# A nanobody on the helical face of an HK97 gp10 family protein

The nanobody covered a glutamate-rich helix of its target, an HK97 gp10 family phage protein from Bacillaceae, along with the loop leading into it and parts of neighboring strands and helices. All structures and changes in binding described here were computational predictions, not experimental observations.

Target sequence: MFEIKMDNFKKYEEQFLFIKENLPEELENYLLETAKSLLRLAKVRTPKQEGDLRRGWEIGELKREGDDLIISVYNKEFYARFVEYGHKVVINKKTVGYAPGFYMLTVSTKRIRRQIPRRLKKHFDKVLNSL

Starting nanobody: QVQLVESGGGVVQPGRSLRLSCAASGFLSMFPSVGWYRQAPGKQRELVARISFSGLYTNYADSVKGRFTISRDNSKNTMYLQMNSLKPEDTAVYYCAARDPSSPPGEFSHWGQGTQVTVSS

Here is the predicted structure of the unmutated complex.
């Protein structure tokens, strides 16, 4: 599971409410769109022979925690962590090797984190230009 | 492609309740805002209620505040309108709507076909 967090969400919410009553939900929209992008990147990096794993990517609840807004991206398949990070290969109760990880979420989150400043600016510009 | 289908409409006496449902054929989680509009004969379509993705932000028409409650269940791809203390002036075709993320704030891009609600003695 990975959480995308908007720090100081309450401050931005207050600024948006000052401008227009319905505008604060655009902060949710930004976070939701960013989570959808992460989900798409994780799907692309999922082994193609793992159909259930590819279908298992989900967006969780969007919720407040303190002054922050948080949304999660996770895989519902119990074995997702072994495919993500790698696992021991065991034959006849002996470790005989190691299967390397695919880093479906790890690599995708690094890519999304680099994009966050641009994504936030682009979303704010789009919203303000539509007023 | 998302299709929205309303259900739960009907004819009821004043003071009674109805619950409208709107089912999405696609993922309702793809829409930041969803809502209900209504149109009475000879009148313009008006917003009844809207709700944000998380449910934290809701808006109601003044005429329905305290009587109607909007909710959404993203896991079931469904939203609801609980209509209590119904009045004859609530008689209309009720439409569910969803906002595409590319749409301007406050603009809905997807619409259902509507369900009739009639409140009469």
């Amino acid at each position: 599971m990975f959480e995308i967090k908007m720090d100081n969400f309450k401050k931005y919410e207050e600024q948006f409410l000052f401008i227009k009553e319905n505008l604060p939900e655009e902060l949710e929209n930004y976070l939701l769109e960013t989570a959808k992008s992460l989900l798409r990147l994780a799907k692309v990096r999922t082994p193609k022979q793992e159909g259930d794993l590819r279908r298992g990517w989900e967006i969780g609840e969007l919720k407040r925690e303190g002054d922050d807004l948080i949304i999660s991206v996770y895989n519902k398949e119990f074995y997702a962590r072994f495919v993500e990070y790698g696992h021991k290969v065991v034959i006849n109760k002996k470790t005989v090797g190691y299967a390397p990880g695919f880093y479906m979420l790890t690599v995708s989150t690094k890519r999304i984190r680099r994009q966050i400043p641009r994504r936030l600016k682009k979303h704010f510009d789009k919203v303000l230009n539509s007023l | 492609q998302v299709q929205l289908v309303e259900s739960g409409g009907g004819v009821v006496q004043p003071g009674r309740s109805l619950r409208l449902s709107c089912a999405a054929s696609g993922f309702l989680s793809m829409f930041p805002s969803v809502g209900w509009y209504r149109q009475a004969p000879g009148k313009q379509r008006e917003l009844v209620a809207r709700i944000s993705f998380s449910g934290l932000y809701t808006n109601y028409a003044d005429s329905v505040k305290g009587r109607f409650t909007i909710s959404r269940d993203n896991s079931k791809n469904t939203m609801y309108l609980q209509m209590n203390s119904l009045k004859p002036e609530d008689t209309a075709v009720y439409y569910c709507a969803a906002r595409d993320p590319s749409s301007p704030p406050g603009e809905f891009s997807h619409w259902g076909q509507g369900t009739q609600v009639t409140v009469s003695s």

Residues are numbered sequentially along each chain, not by an antibody scheme. At the outset, the binder's CDR2 lay over the acidic end of the helix, where its R50 paired with target E25 and its S52, F53 and S54 hydrogen-bonded to target E28. CDR1 met target N29 and K36 farther along, and CDR3 reached target E25 and E26. Each mutant was made from, and compared with, the working design, meaning the best design up to that point.

## CDR2 and CDR1 along the target helix

The mutant N59→D scored below the starting design. In CDR2, N59 had hydrogen-bonded to E21 and N22 in the target's loop. Aspartate has nearly the same shape, but its side chain cannot donate a hydrogen bond and would bring a negative charge near target E21. That explanation remained an inference, since the model could not place the mutant reliably.

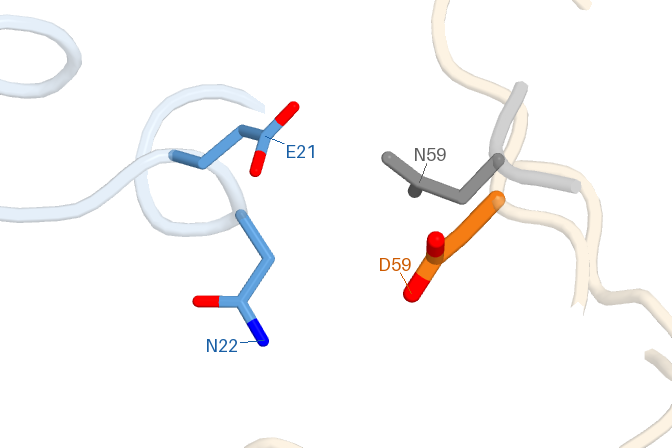
Binder N59→D beside target E21 and N22, with the old side chain in gray, the new one in orange and target residues in blue. In every panel, a dashed line is a polar contact in that particular model; the text goes by what most predictions agree on, which may be fewer bonds.

With M30→F in CDR1, the nanobody was about as likely to bind as before, by the model. M30 had hydrogen-bonded to target K36 through the backbone, and phenylalanine kept that bond while also resting against the lysine. A backbone bond can survive a change of side chain, which may explain the tolerance. The added packing brought no clear benefit, and methionine stayed.

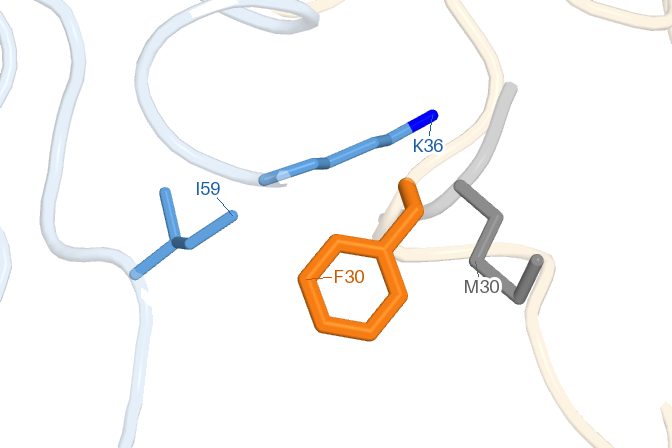
The M30→F mutation in the binder, with target K36 and I59.

R50→I, in CDR2, gave a far poorer predicted binder. Arginine had formed a salt bridge with target E25, whereas isoleucine is short, branched and unable to pair with a carboxylate. No dependable pose emerged for the mutant, but removing a positive charge from so acidic a patch was a plausible cause.

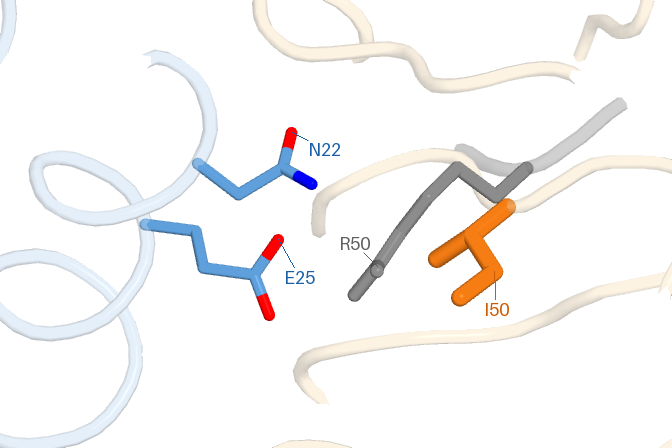
Binder R50→I, shown with target N22 and E25.

Y57→S, also in CDR2, left the nanobody less likely to bind, by the model. The tyrosine had lain across target E13, P24, E25 and E28 and hydrogen-bonded to E13, linking separate helices. Serine retains a hydroxyl but probably lacked the reach and broad surface of the ring. Its own contacts were too uncertain to read, and the starting sequence remained the working design.

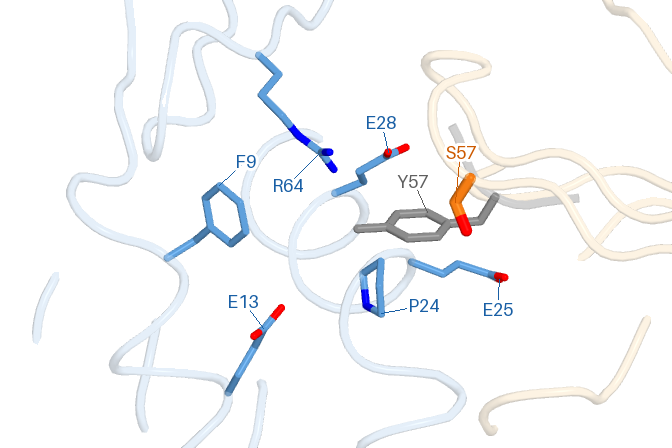
Binder Y57→S among target F9, E13, P24, E25, E28 and R64.

## The CDR loops from target E25 to K36

The CDR3 mutant P101→E/S103→A scored above the working design. P101 had only grazed target E33 and K36, whereas the glutamate formed a salt bridge with K36 and a backbone hydrogen bond with target K126. Neither serine nor alanine at binder position 103 held a lasting contact. The new charge pair was an appealing explanation, although this mutant could not separate the effects of its mutations. Both were carried forward.

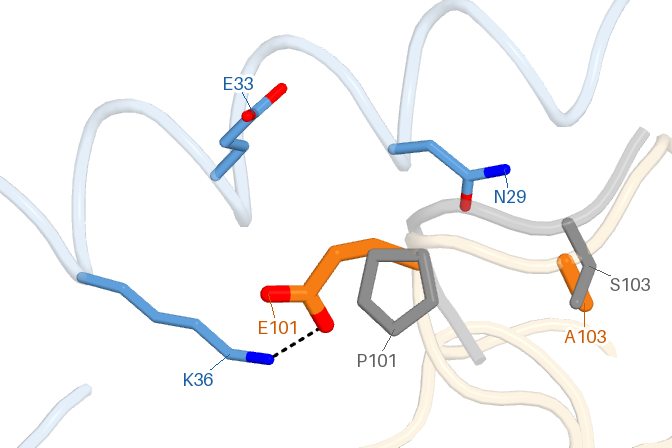
Binder P101→E/S103→A, with target N29, E33 and K36.

R50→Y made a poorer predicted binder than this new working design. The salt bridge to target E25 disappeared, and tyrosine made only glancing contact with target N22 and E25. Elsewhere in CDR2, F53 lost its backbone hydrogen bond to target E28. Taken with the isoleucine result, this suggested that position 50 needed arginine's charge and reach, which neither an aliphatic nor an aromatic side chain replaced.

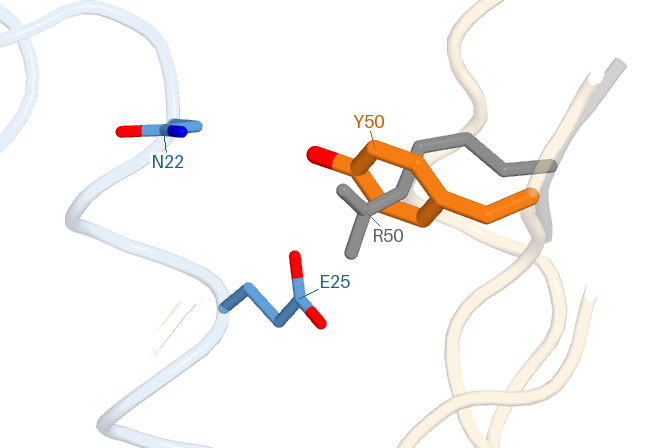
The binder's R50→Y mutation next to target N22 and E25.

After S52→E in CDR2, the model rated the nanobody far less likely to bind. The small serine had hydrogen-bonded to target E28. Glutamate would put a longer, negatively charged side chain against that carboxylate, so repulsion and crowding were both reasonable suspects. The model settled on no trustworthy arrangement in which to check either, and serine was retained.

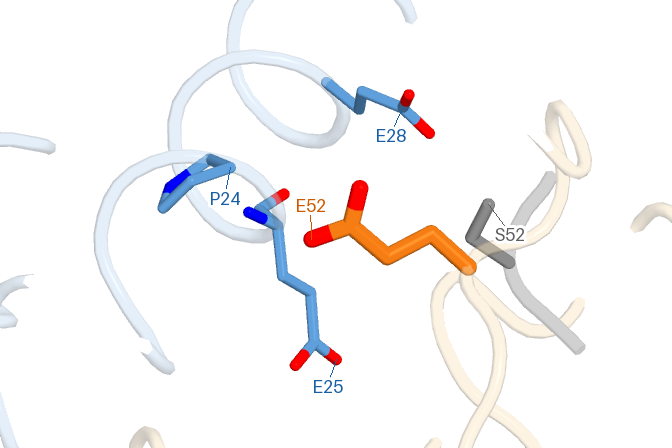
Binder S52→E alongside target P24, E25 and E28.

P32→G, in CDR1, produced a better predicted binder and entered the working design. Proline had rested against target N29 and L32, which glycine scarcely reached. The gains appeared elsewhere: binder Y57 hydrogen-bonded to target R64, binder N59 settled against target N22, and binder P105 met target K126. Removing the rigid proline ring may have given the nanobody the room or flexibility to seat its other loops more closely.

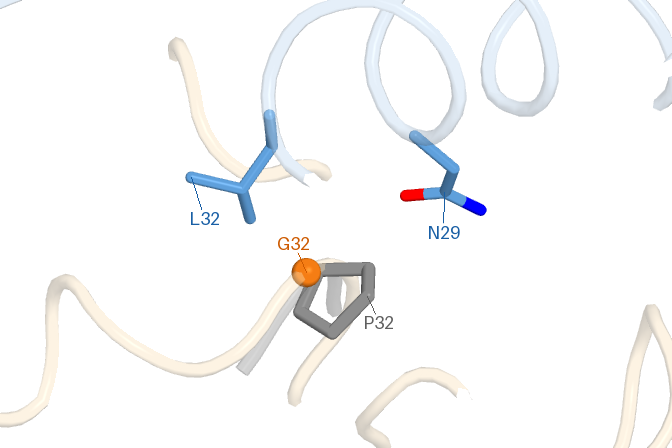
Binder P32→G opposite target N29 and L32.

## Around target N29, L32 and K36

E101→R in CDR3 scored far below the working design. Glutamate had lain against target E33 and paired with target K36. Arginine instead lay against target N29 and L32, with its positive charge close to K36. Binder M30 lost its hold on that lysine, and binder Y57 lost its bond to target R64. A salt bridge from binder R99 to target E25 and a backbone bond from binder S102 to target K126 did not compensate. Charge repulsion probably helped shift the pose.

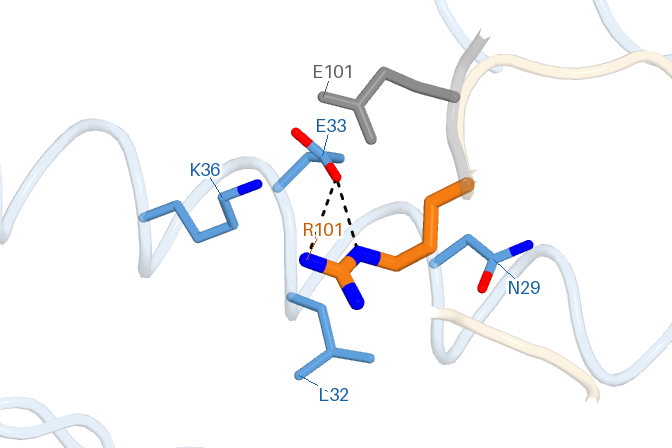
Binder E101→R with target N29, L32, E33 and K36, the old binder superimposed on the new pose.

At the same position, E101→H was less likely to bind than the working design, by the model. Histidine preserved the packing against target E33 but not the salt bridge to K36, and the binder contacts that had arrived with G32 were lost. A mostly neutral residue thus cost less than a positive one, which supported the inference that negative charge near target K36 mattered. E101 stayed.

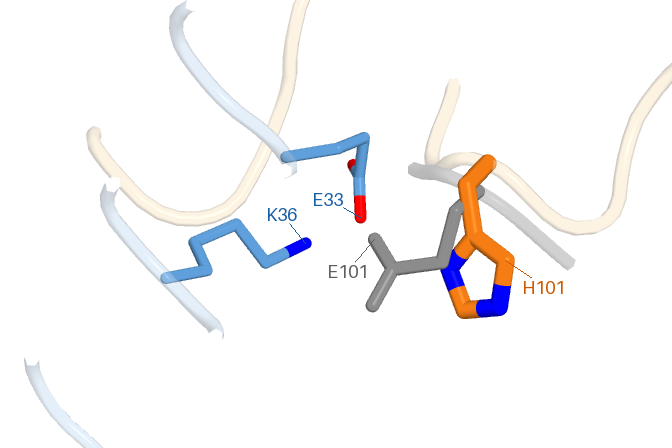
The E101→H mutation in the binder, beside target E33 and K36.

The CDR1 mutant G32→T was a poorer predicted binder. Threonine restored packing against target N29 and L32, and binder S52 gained contact with target E25. However, binder Y57 no longer bonded to target R64, and binder N59 no longer rested on target N22. Both proline and threonine made more local contact than glycine yet fared worse, suggesting that bulk here compromised the fit elsewhere.

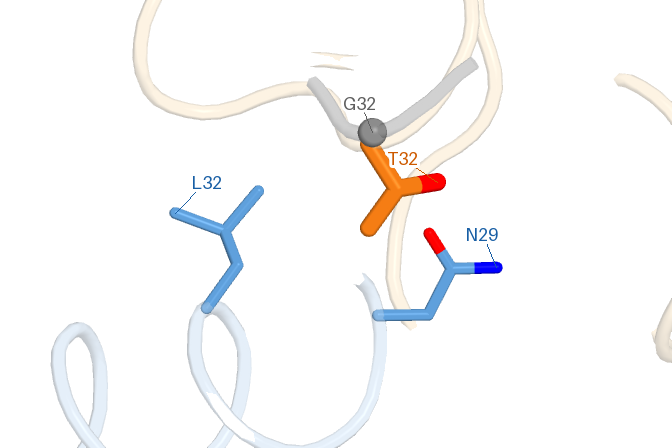
Binder G32→T, drawn with target N29 and L32.

M30→E/Y57→N, which changed CDR1 and CDR2 together, scored below the working design. Binder E30 kept the backbone bond to target K36 but lost methionine's packing and formed no salt bridge. Binder N57 touched target P24 and hydrogen-bonded to E28, giving up tyrosine's wider packing and its bonds to target E13 and R64. Binder S33 gained contacts with target E25 and N29, while binder N59 and P105 drew away from target N22 and S130, respectively. Loss of the ring fitted the earlier serine result, but the cost could not be assigned to either mutation alone.

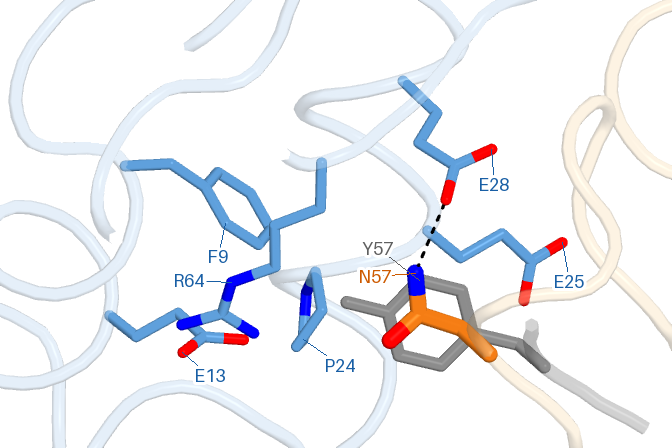
Binder Y57→N, surrounded by target F9, E13, P24, E25, E28 and R64.

## The target's R64 strand and the CDR3 flank

With L56→F in CDR2, the nanobody was more likely to bind, by the model, and the mutation joined the working design. Leucine and phenylalanine both lay against target R64, so the contacts alone did not explain the gain. A flat aromatic ring can stack on arginine's guanidinium group in a cation–π interaction, which leucine cannot offer, and that was one possible reason.

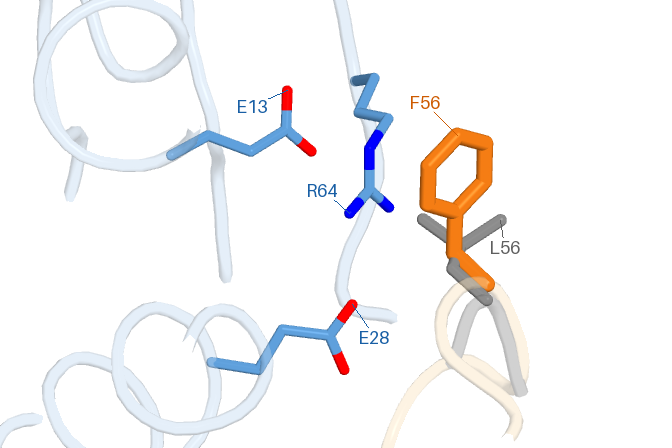
Binder L56→F near target E13, E28 and R64.

Nearby, S54→K yielded a far poorer predicted binder. The serine hydroxyl had hydrogen-bonded to target E28 and R64. Lysine lost those bonds, although it kept the backbone bond to E28 and the packing against target L62. It also formed a salt bridge with target E61, and binder F56 gained contact with target E28. The short polar link between helix and strand apparently mattered more than the new charge pair.

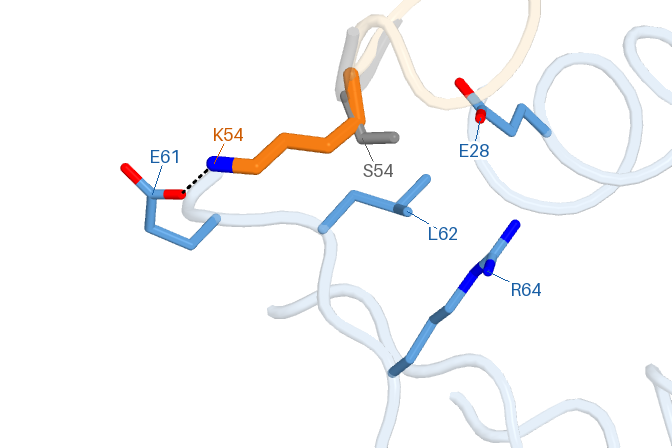
The binder's S54→K mutation, with target E28, E61, L62 and R64.

Y57→K scored far below the working design. Tyrosine had hydrogen-bonded to target E13 and R64 while covering E13, P24, E25 and E28, whereas lysine merely brushed target E21. Despite the surrounding glutamates, its positive charge found no salt bridge. A thin, flexible chain seemed a poor substitute for a ring on this surface.

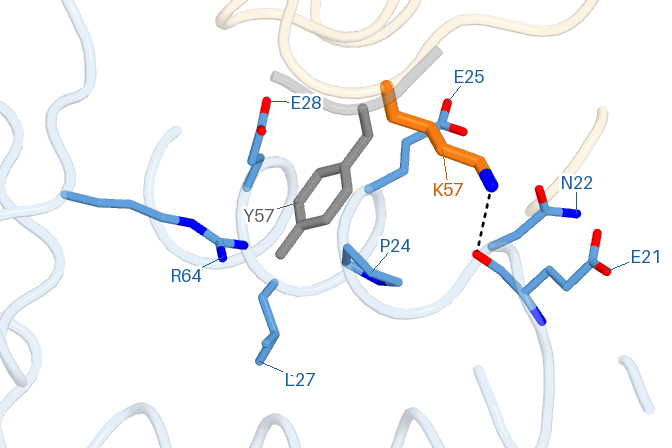
Binder Y57→K amid target E21, N22, P24, E25, L27, E28 and R64.

The model judged Y57→R less likely to bind than the working design. Arginine formed a salt bridge with target E13 and kept contact with P24, but it covered less than tyrosine and brought positive charge close to target R64. Binder N59 gained a hydrogen bond to target E21, while binder E101 came near the like charge of target E33. The salt bridge may explain why arginine cost less than lysine, yet every replacement at position 57 pointed to the value of tyrosine's shape and reach.

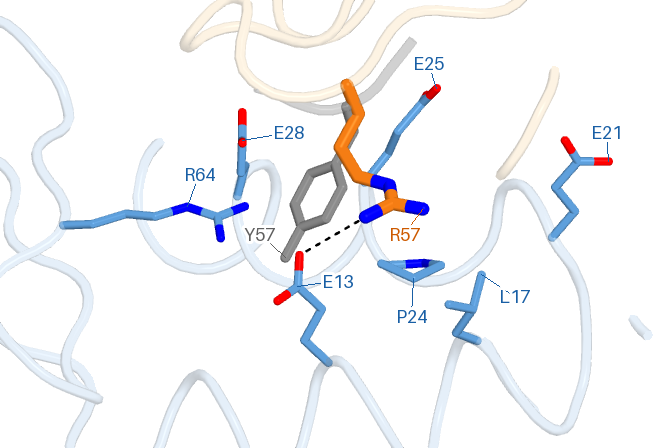
Binder Y57→R, shown with target E13, L17, E21, P24, E25, E28 and R64.

D100→S, in CDR3, was a poorer predicted binder and was not kept. Aspartate had made only marginal contact with target K36, and serine had no persistent partner. Binder R99 gained a salt bridge to target E26, and binder P105 moved from target K126 to E26. The direct contacts explained little. Aspartate may have helped position the loop or attracted the target's lysine from a distance.

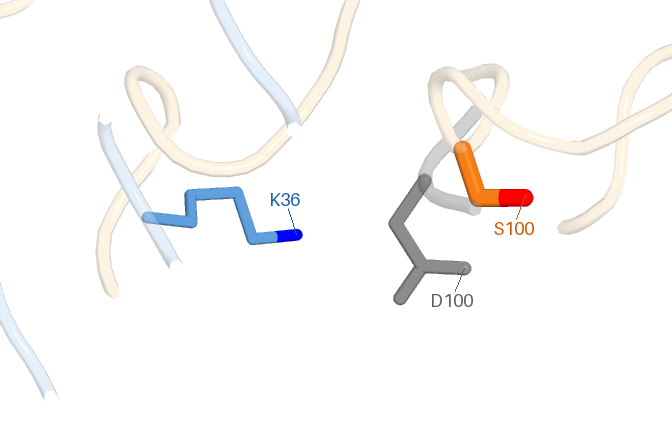
Binder D100→S beside target K36.

## The interface as a whole

The best design overall carried P32→G/L56→F/P101→E/S103→A. It was a far better predicted binder than the starting nanobody, and confidence in its modelled interface was moderate.

Final nanobody: QVQLVESGGGVVQPGRSLRLSCAASGFLSMFGSVGWYRQAPGKQRELVARISFSGFYTNYADSVKGRFTISRDNSKNTMYLQMNSLKPEDTAVYYCAARDESAPPGEFSHWGQGTQVTVSS

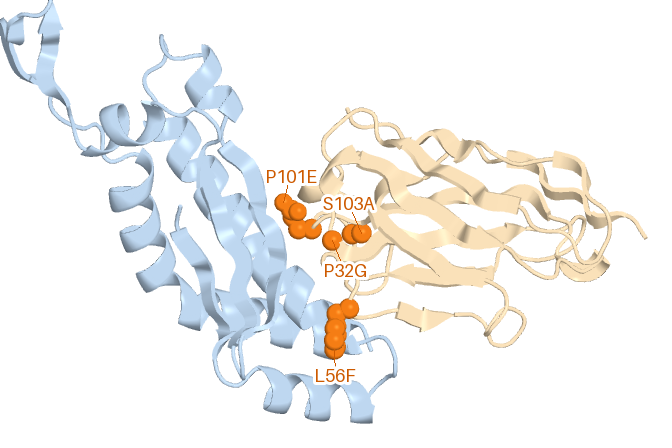
The whole final complex, with the target in pale blue, the binder in pale orange and side chains that differ from the start as orange spheres.

The predictions favored a CDR2 closely matched to the acidic end of the target helix. That meant arginine at binder position 50 to pair with target E25, small hydroxyl side chains at 52 and 54 to bond with target E28, and a neutral amide at 59 beside the target's loop. Aromatic rings suited the adjoining surface, with binder F56 against target R64 and binder Y57 spanning the helices and bonding to target E13 and R64.

Toward the basic end of the helix, the predictions favored glutamate at binder position 101, which paired with target K36 and R40 in the final model, and aspartate beside it at 100. Glycine was preferred at binder position 32, while position 30 accepted methionine or phenylalanine. The changes to avoid were those that put like charges together, lengthened the CDR2 serines, removed binder R50 or Y57, or added local contact at the expense of the fit of the other loops.